Biochemist: The target is antibiotic biosynthesis monooxygenase from Flavobacteriia: MITRIVKLYFHPDKVQDFLDCFEDVKHKVNQFEGCRGMKLMRSETEVGLFFTYSQWDSESALENYRNSDTFKGLWSKIKPFFKEKSGAWTVADYYNGFNS
The starting antibody Fv is: VH: EVKLEESGGGLVQPGGSMKLSCATSGFTFKKYEMDWVRQSPEKGLEWVAEIYSKERFRATYYAESVKGRFTISRDDSKRRVYLQMNTLRAEDTGIYYCTGSRQDIGGLEYWGQGTLVTVSA VL: DVVMTQTPLSLPVSLGNQASISCRSSQSLLAVDGNNLLHWYLQKPGQSPKLLIYKGSKRFSGVPDRFSGSGSGTDFTLKISRVEAEDLGVYFCSQSLQFPITFGSGTKLEIK

Backbone model:
């Protein structure tokens, strides 16, 4: 299992456009084969700053999503909205102190 | 040792096409964003295109002056980056550098020696 | 697009003296993570550019400590404490905060 974190930083006047795009695809991403879930987080203080946190069965599952029409369609629509270049990291737990 | 070597440049007429290639070695290519930057006496250094690493979905970005005419691509297994240039114009003349960056540095870390592209009637 | 303005365009200097090059951006280069995405390059005669300073003030691997970068936001400075003959060439600043990546017009450092 792998964890994927993506930083998205949009111009303030493009935030609603992003959220509309996200609403169209969020369930498709959650239900994508090999996805264990995805959540969108937004900064409480910095308008336009968002992160996605997602978990995938494997690097192959994430790669299949990257090559999908779902991802390509979303990314092509949102990349004009960026105020700063996006960031992305694939990580694994070193320690997990969260209770279920 | 880090090495980037551009090839495929030369003389071409306006409206023509050309494909540049960049062979790389000596660094973890799959972790790098790869760029083409060109240099001319009239415009100095001008960024042309970037392709993101696999980790950043191999997203592509283009300068407005080349959008729709140029296509950047990469082959991670061969550690190569390419620039397909179509509908070439006189203002595309310059030395084309292959270069690259990482998220933790941000700047263009390694540069090749460049390949000259001349677009002339 | 972020416009990068360098001054001076030509900087004659005696060997051993300090050199100082200015770079201004049309927008703040301070990213949300607190880094200034401003970088300095040297292009020696007949060579391609090489990275000197990244993120405003950090020296790239192998760059001598006589090179230093400072500044934040829109105003940045590259200093060379004791200019050597190998430092001659054209210095460029660049920003990588937004696409398109943009460069200054260059500052030619030359012997006086």
């Amino acid at each position: 299992m792998i964890t994927r974190i993506v930083k998205l930083y949009f111009h303030p006047d493009k935030v609603q456009d992003f959220l509309d795009c996200f609403e169209d695809v969020k369930h498709k991403v959650n239900q994508f084969e090999g996805c264990r879930g995805m959540k969108l987080m937004r900064s409480e203080t910095e308008v336009g700053l968002f992160f996605t946190y997602s978990q995938w069965d494997s690097e192959s599952a994430l790669e299949n999503y990257r090559n999908s029409d779902t991802f390509k369609g979303l990314w092509s629509k949102i990349k004009p909205f960026f105020k700063e270049k996006s960031g992305a990291w694939t990580v694994a737990d070193y320690y997990n102190g969260f209770n279920s | 040792e880090v090495k980037l070597e551009e090839s495929g440049g030369g003389l071409v007429q306006p409206g023509g096409s050309m494909k540049l290639s960049c062979a790389t070695s000596g660094f973890t290519f799959k972790k790098y964003e790869m760029d083409w930057v060109r240099q001319s006496p009239e415009k100095g250094l001008e960024w042309v295109a970037e392709i993101y690493s696999k980790e950043r979905f191999r997203a592509t970005y283009y300068a407005e002056s080349v959008k729709g005419r140029f296509t950047i691509s990469r082959d991670d297994s061969k550690r190569r980056v390419y620039l397909q240039m179509n509908t070439l114009r006189a203002e595309d003349t310059g030395i084309y550098y292959c270069t690259g960056s990482r998220q933790d540095i941000g700047g263009l870390e390694y540069w090749g020696q460049g390949t000259l592209v001349t677009v002339s009637a | 697009d972020v416009v990068m303005t360098q001054t001076p365009l030509s900087l004659p200097v005696s060997l051993g003296n300090q050199a100082s090059i200015s770079c201004r951006s049309s927008q703040s280069l301070l990213a949300v993570d607190g880094n200034n995405l401003l970088h300095w390059y040297l292009q020696k005669p007949g060579q391609s550019p090489k990275l000197l300073i990244y993120k405003g003030s950090k020296r790239f691997s192998g760059v001598p400590d006589r090179f230093s970068g400072s500044g934040s936001g829109t105003d940045f400075t590259l200093k060379i404490s004791r200019v050597e003959a190998e430092d001659l060439g054209v210095y460029f600043c660049s920003q990588s905060l937004q696409f398109p990546i943009t460069f200054g017009s260059g500052t030619k450092l030359e012997i006086k």

Structural biologist: All structures and binding effects here are computed estimates that would need confirming by experiment.

Biochemist: Numbering each chain sequentially, what does heavy-chain F57D in CDR-H2 do?

Structural biologist: F57 rests against target R4, R66 and F71. The variant ranks higher and becomes the parent sequence. Aspartate stays against R66 and F71 and forms salt bridges with both arginines, so negative charge probably suits this patch. Heavy-chain K54 also gains a bridge to target E59.

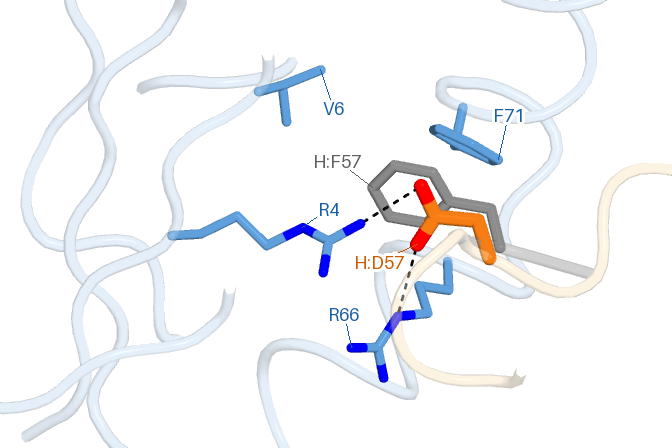
Heavy-chain F57D, with the old side chain gray, the new one orange, and target R4, V6, R66 and F71 blue. Dashes in these pictures mark polar contacts in a single prediction; the description keeps to bonds found in a majority of the models.

Biochemist: And next door, heavy-chain R56H?

Structural biologist: R56 hydrogen-bonds to the backbone of target S86. Computed binding goes down sharply. The variant cannot be placed reliably, though histidine may be too short to make that bond.

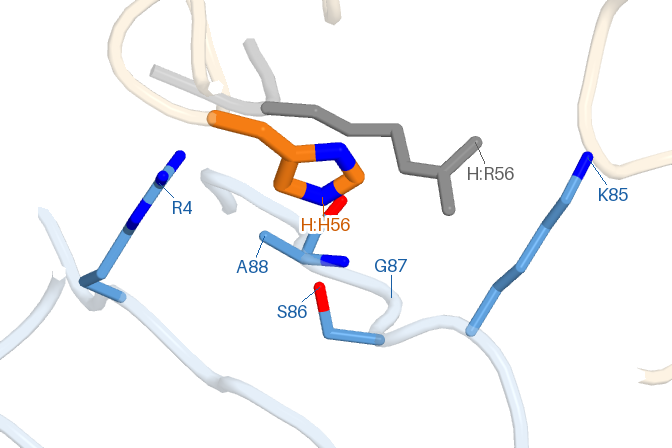
Heavy-chain R56H beside target R4 and K85 through A88.

Biochemist: What about heavy-chain K54F+R56P?

Structural biologist: K54 pairs with target E59 while lying near the like charge of R66, and R56 holds target S86. Together the mutations give a predicted loss. Both new residues only graze the target. Heavy-chain E55 loses its hydrogen bonds to target R4 and T90, and heavy-chain D57 its bridge to R4. Proline may distort the loop, but neither mutation is isolated here.

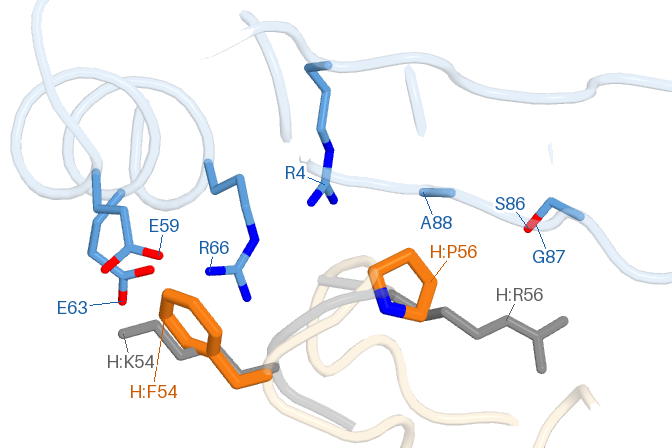
Heavy-chain K54F+R56P with target R4, E59, R66, S86 and A88.

Biochemist: How does heavy-chain E55Y fare?

Structural biologist: E55 lies against target W89 and hydrogen-bonds to R4 and the T90 backbone. This variant ranks lower. Tyrosine keeps only the bond from its own backbone to R4, suggesting that glutamate's side-chain contacts matter.

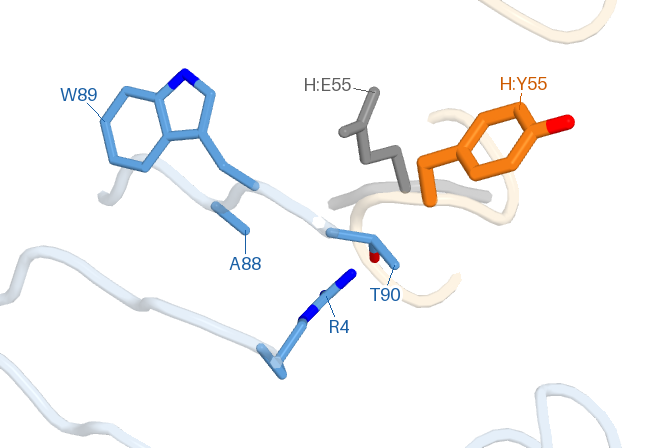
Heavy-chain E55Y near target R4, A88, W89 and T90.

Biochemist: What happens with light-chain L97F, in CDR-L3?

Structural biologist: L97 sits against target E84 and shares a backbone-to-backbone hydrogen bond with K85. The predicted loss is large. No dependable arrangement emerges; perhaps the ring fits poorly where the backbones meet.

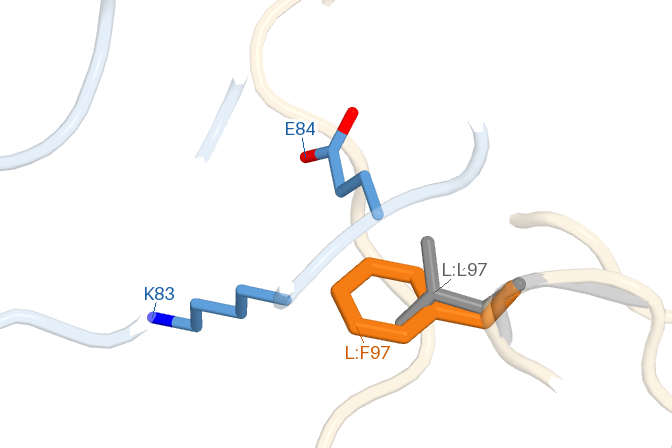
Light-chain L97F with target K83 and E84.

Biochemist: And heavy-chain Q103M, in CDR-H3?

Structural biologist: In the parent sequence, Q103 just brushes target S86 through W89. Computed binding is essentially unchanged, so glutamine stays. Methionine makes similarly faint contact, which may explain the tie, although heavy-chain K54 loses its bridge to target E59.

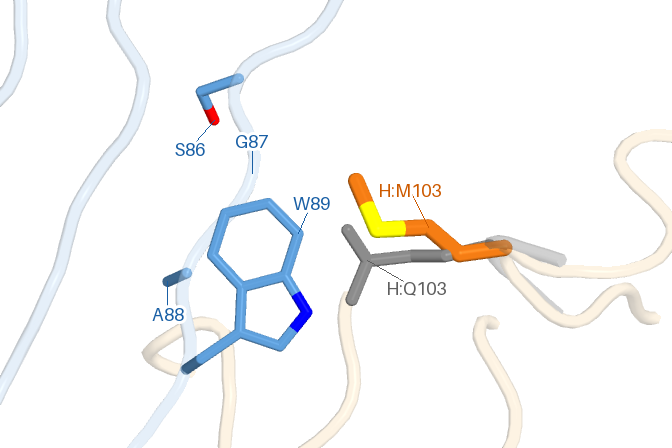
Heavy-chain Q103M alongside target S86 through W89.

Biochemist: What does heavy-chain D57Y do?

Structural biologist: D57 bridges target R4 and R66 and touches F71. With tyrosine, computed binding goes down. The ring contacts target R66, F71 and W75, but apparently cannot make up for the charge pairing. Heavy-chain K54 also loses its bridge to target E59, and heavy-chain Y61 a hydrogen bond to W75.

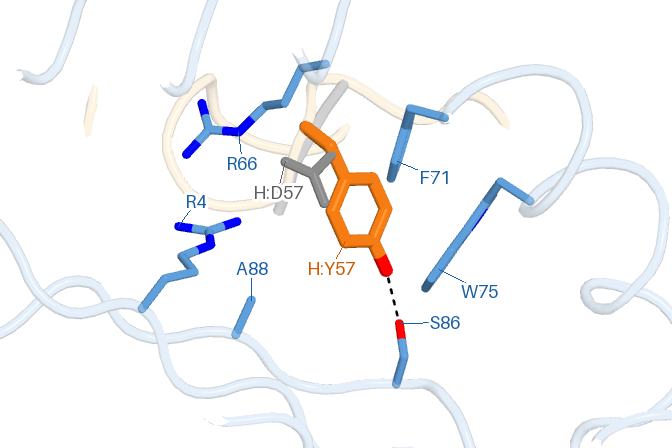
Heavy-chain D57Y among target R4, R66, F71 and W75.

Biochemist: How about heavy-chain G107A + light-chain A31S?

Structural biologist: G107, in CDR-H3, has no lasting target contact, while A31, in CDR-L1, skims target E84. The pair brings a predicted gain, and both enter the parent sequence. Their own contacts are much as before, but light-chain D33 gains a salt bridge to target K7. A subtle loop adjustment could be responsible, though neither mutation can take the credit alone.

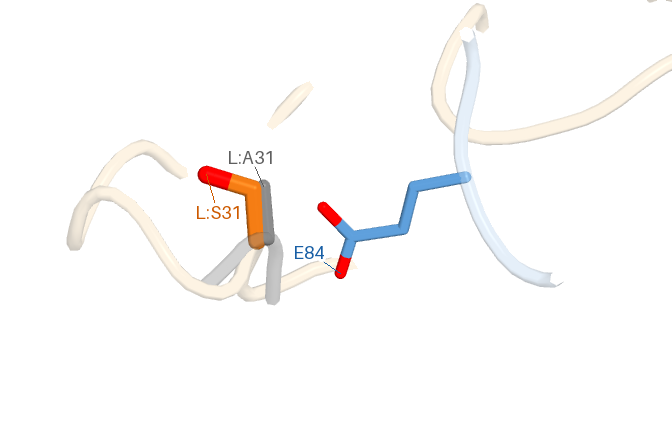
Light-chain A31S next to target E84.

Biochemist: What comes of heavy-chain R56S?

Structural biologist: This replaces the arginine bonded to the target S86 backbone, and it ranks far lower. Serine scarcely reaches target R4 and A88. The heavy-chain K54 bridge to target E59 disappears, as does heavy-chain E55's contact with target W89, so arginine may also help position the loop.

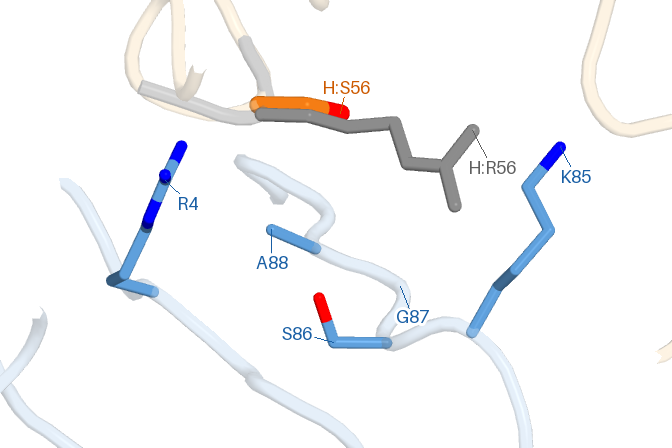
Heavy-chain R56S with target R4 and K85 through A88.

Biochemist: And light-chain I101D, in CDR-L3?

Structural biologist: I101 makes only glancing contact with target K85. Computed binding goes up, and the mutation is kept. Aspartate forms a salt bridge with K85, and light-chain S96 adds a backbone hydrogen bond to it, while heavy-chain E50 loses its own bridge to that lysine. The new partners seem to hold K85 better.

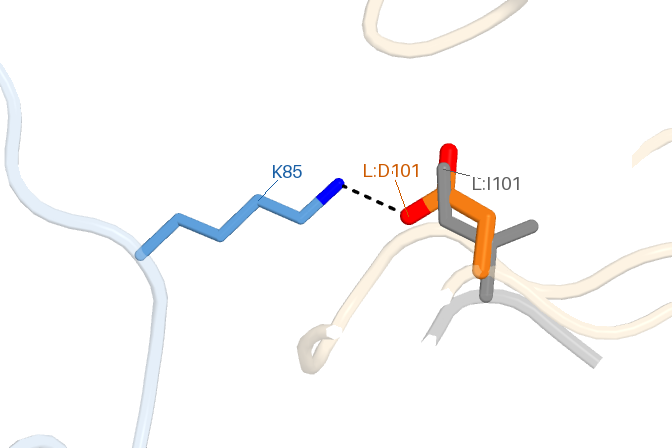
Light-chain I101D beside target K85.

Biochemist: What about light-chain S31K?

Structural biologist: S31 lightly touches target E84. Lysine causes a large predicted loss, leaving no trustworthy model of the contacts. Although E84 offers an opposite charge, the long side chain may crowd the loop or be repelled by target K7.

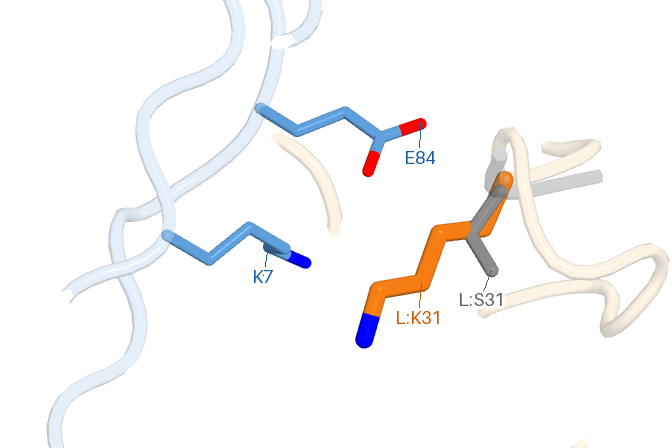
Light-chain S31K with target K7 and E84.

Biochemist: How does light-chain F99H compare?

Structural biologist: F99, in CDR-L3, leans on target K85. The variant ranks higher and becomes the parent sequence. Histidine leans on the same lysine, so the contacts don't explain the gain.

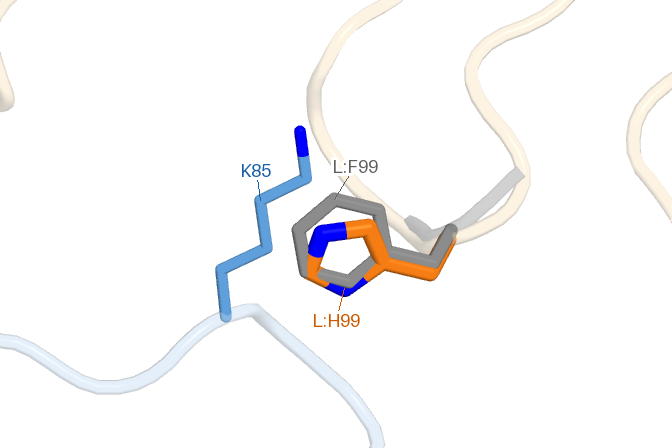
Light-chain F99H near target K85.

Biochemist: What happens with heavy-chain D57N?

Structural biologist: D57 pairs with target R4 and R66 and contacts F71. Its neutral counterpart ranks lower. Asparagine preserves the packing and hydrogen-bonds to R4, but the salt bridges are gone. Since the shapes are so alike, charge is the likely difference.

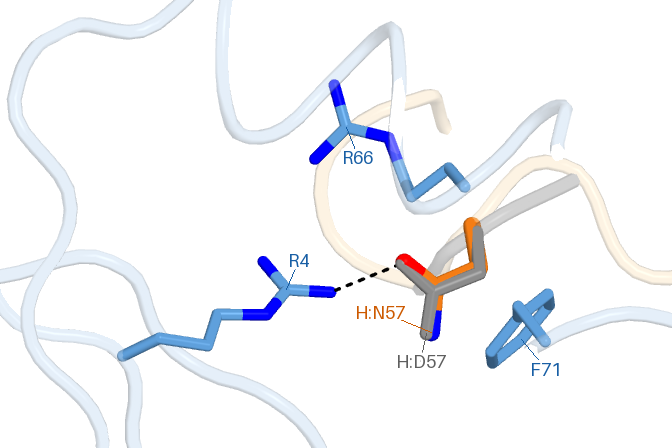
Heavy-chain D57N with target R4, R66 and F71.

Biochemist: And heavy-chain R56L?

Structural biologist: R56 still bonds to the target S86 backbone. The result is a predicted loss. Leucine settles against target G87 and A88, but its side chain cannot donate a hydrogen bond, and packing seems an incomplete substitute.

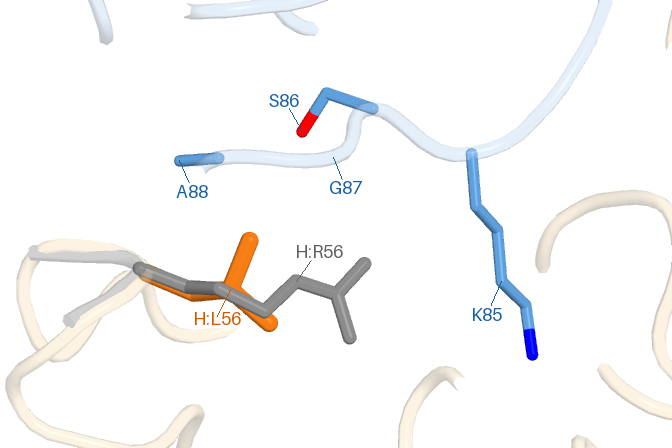
Heavy-chain R56L alongside target K85 through A88.

Biochemist: What does light-chain V32G do in CDR-L1?

Structural biologist: V32 nestles among target Y9, E46, L49 and E84, with a backbone hydrogen bond to E84. Computed binding goes down. Glycine keeps that bond but loses the packing, and light-chain D33 loses its bridge to target K7. Valine probably both fills this site and steadies the loop.

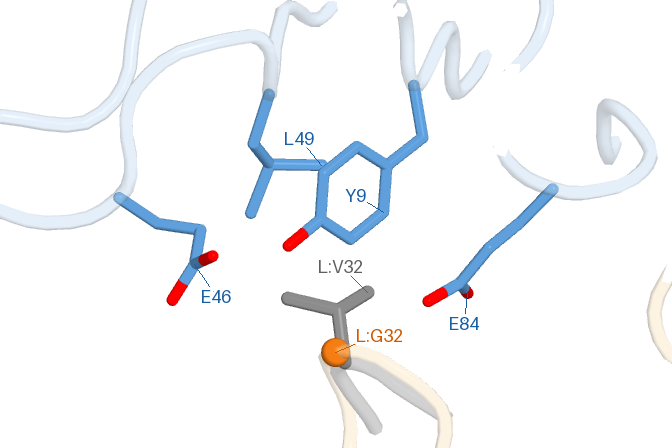
Light-chain V32G among target Y9, E46, L49 and E84.

Biochemist: How about light-chain L97D?

Structural biologist: L97 contacts target E84 and the K85 backbone. The variant ranks far lower, and its placement is uncertain. Repulsion from E84 is plausible, but phenylalanine also fares badly, so leucine's shape probably matters too.

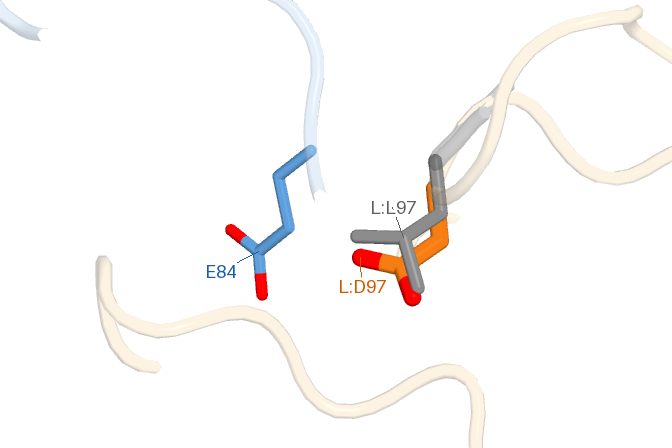
Light-chain L97D laid onto the parent sequence's pose, beside target E84.

Biochemist: Which design ranks highest overall?

Structural biologist: The one carrying heavy-chain F57D+G107A and light-chain A31S+F99H+I101D, which ranks far higher than the start and has a confidently predicted interface: VH: EVKLEESGGGLVQPGGSMKLSCATSGFTFKKYEMDWVRQSPEKGLEWVAEIYSKERDRATYYAESVKGRFTISRDDSKRRVYLQMNTLRAEDTGIYYCTGSRQDIGALEYWGQGTLVTVSA VL: DVVMTQTPLSLPVSLGNQASISCRSSQSLLSVDGNNLLHWYLQKPGQSPKLLIYKGSKRFSGVPDRFSGSGSGTDFTLKISRVEAEDLGVYFCSQSLQHPDTFGSGTKLEIK

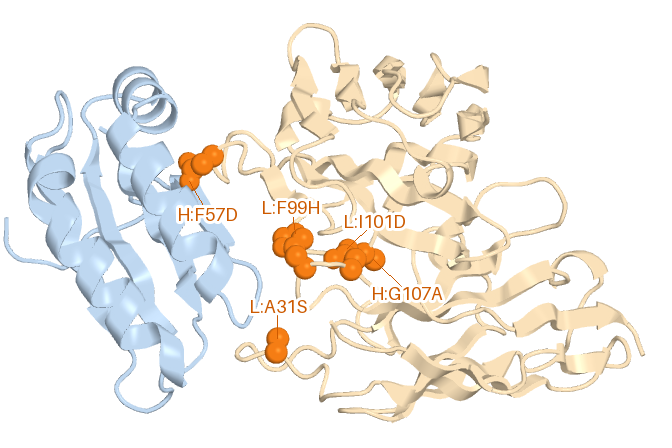
The whole final complex, with the target pale blue, the binder pale orange and side chains that differ from the start as orange spheres.

Biochemist: So what does this target want from a binder?

Structural biologist: The predictions favor aspartates facing its positive charges: heavy-chain D57 at target R4 and R66, and light-chain D101 at target K85. They also favor heavy-chain E55 and R56, long polar side chains that reach the target backbone, and aliphatic light-chain V32 and L97 around target E84. Histidine is preferred to phenylalanine at light-chain 99, while light-chain S31 and heavy-chain A107 are supported only as a pair.

In the heavy chain, they argue against neutral residues at 57, tyrosine at 55 and shorter replacements for R56. In the light chain, they disfavor lysine at 31, glycine at 32, and phenylalanine or aspartate at 97.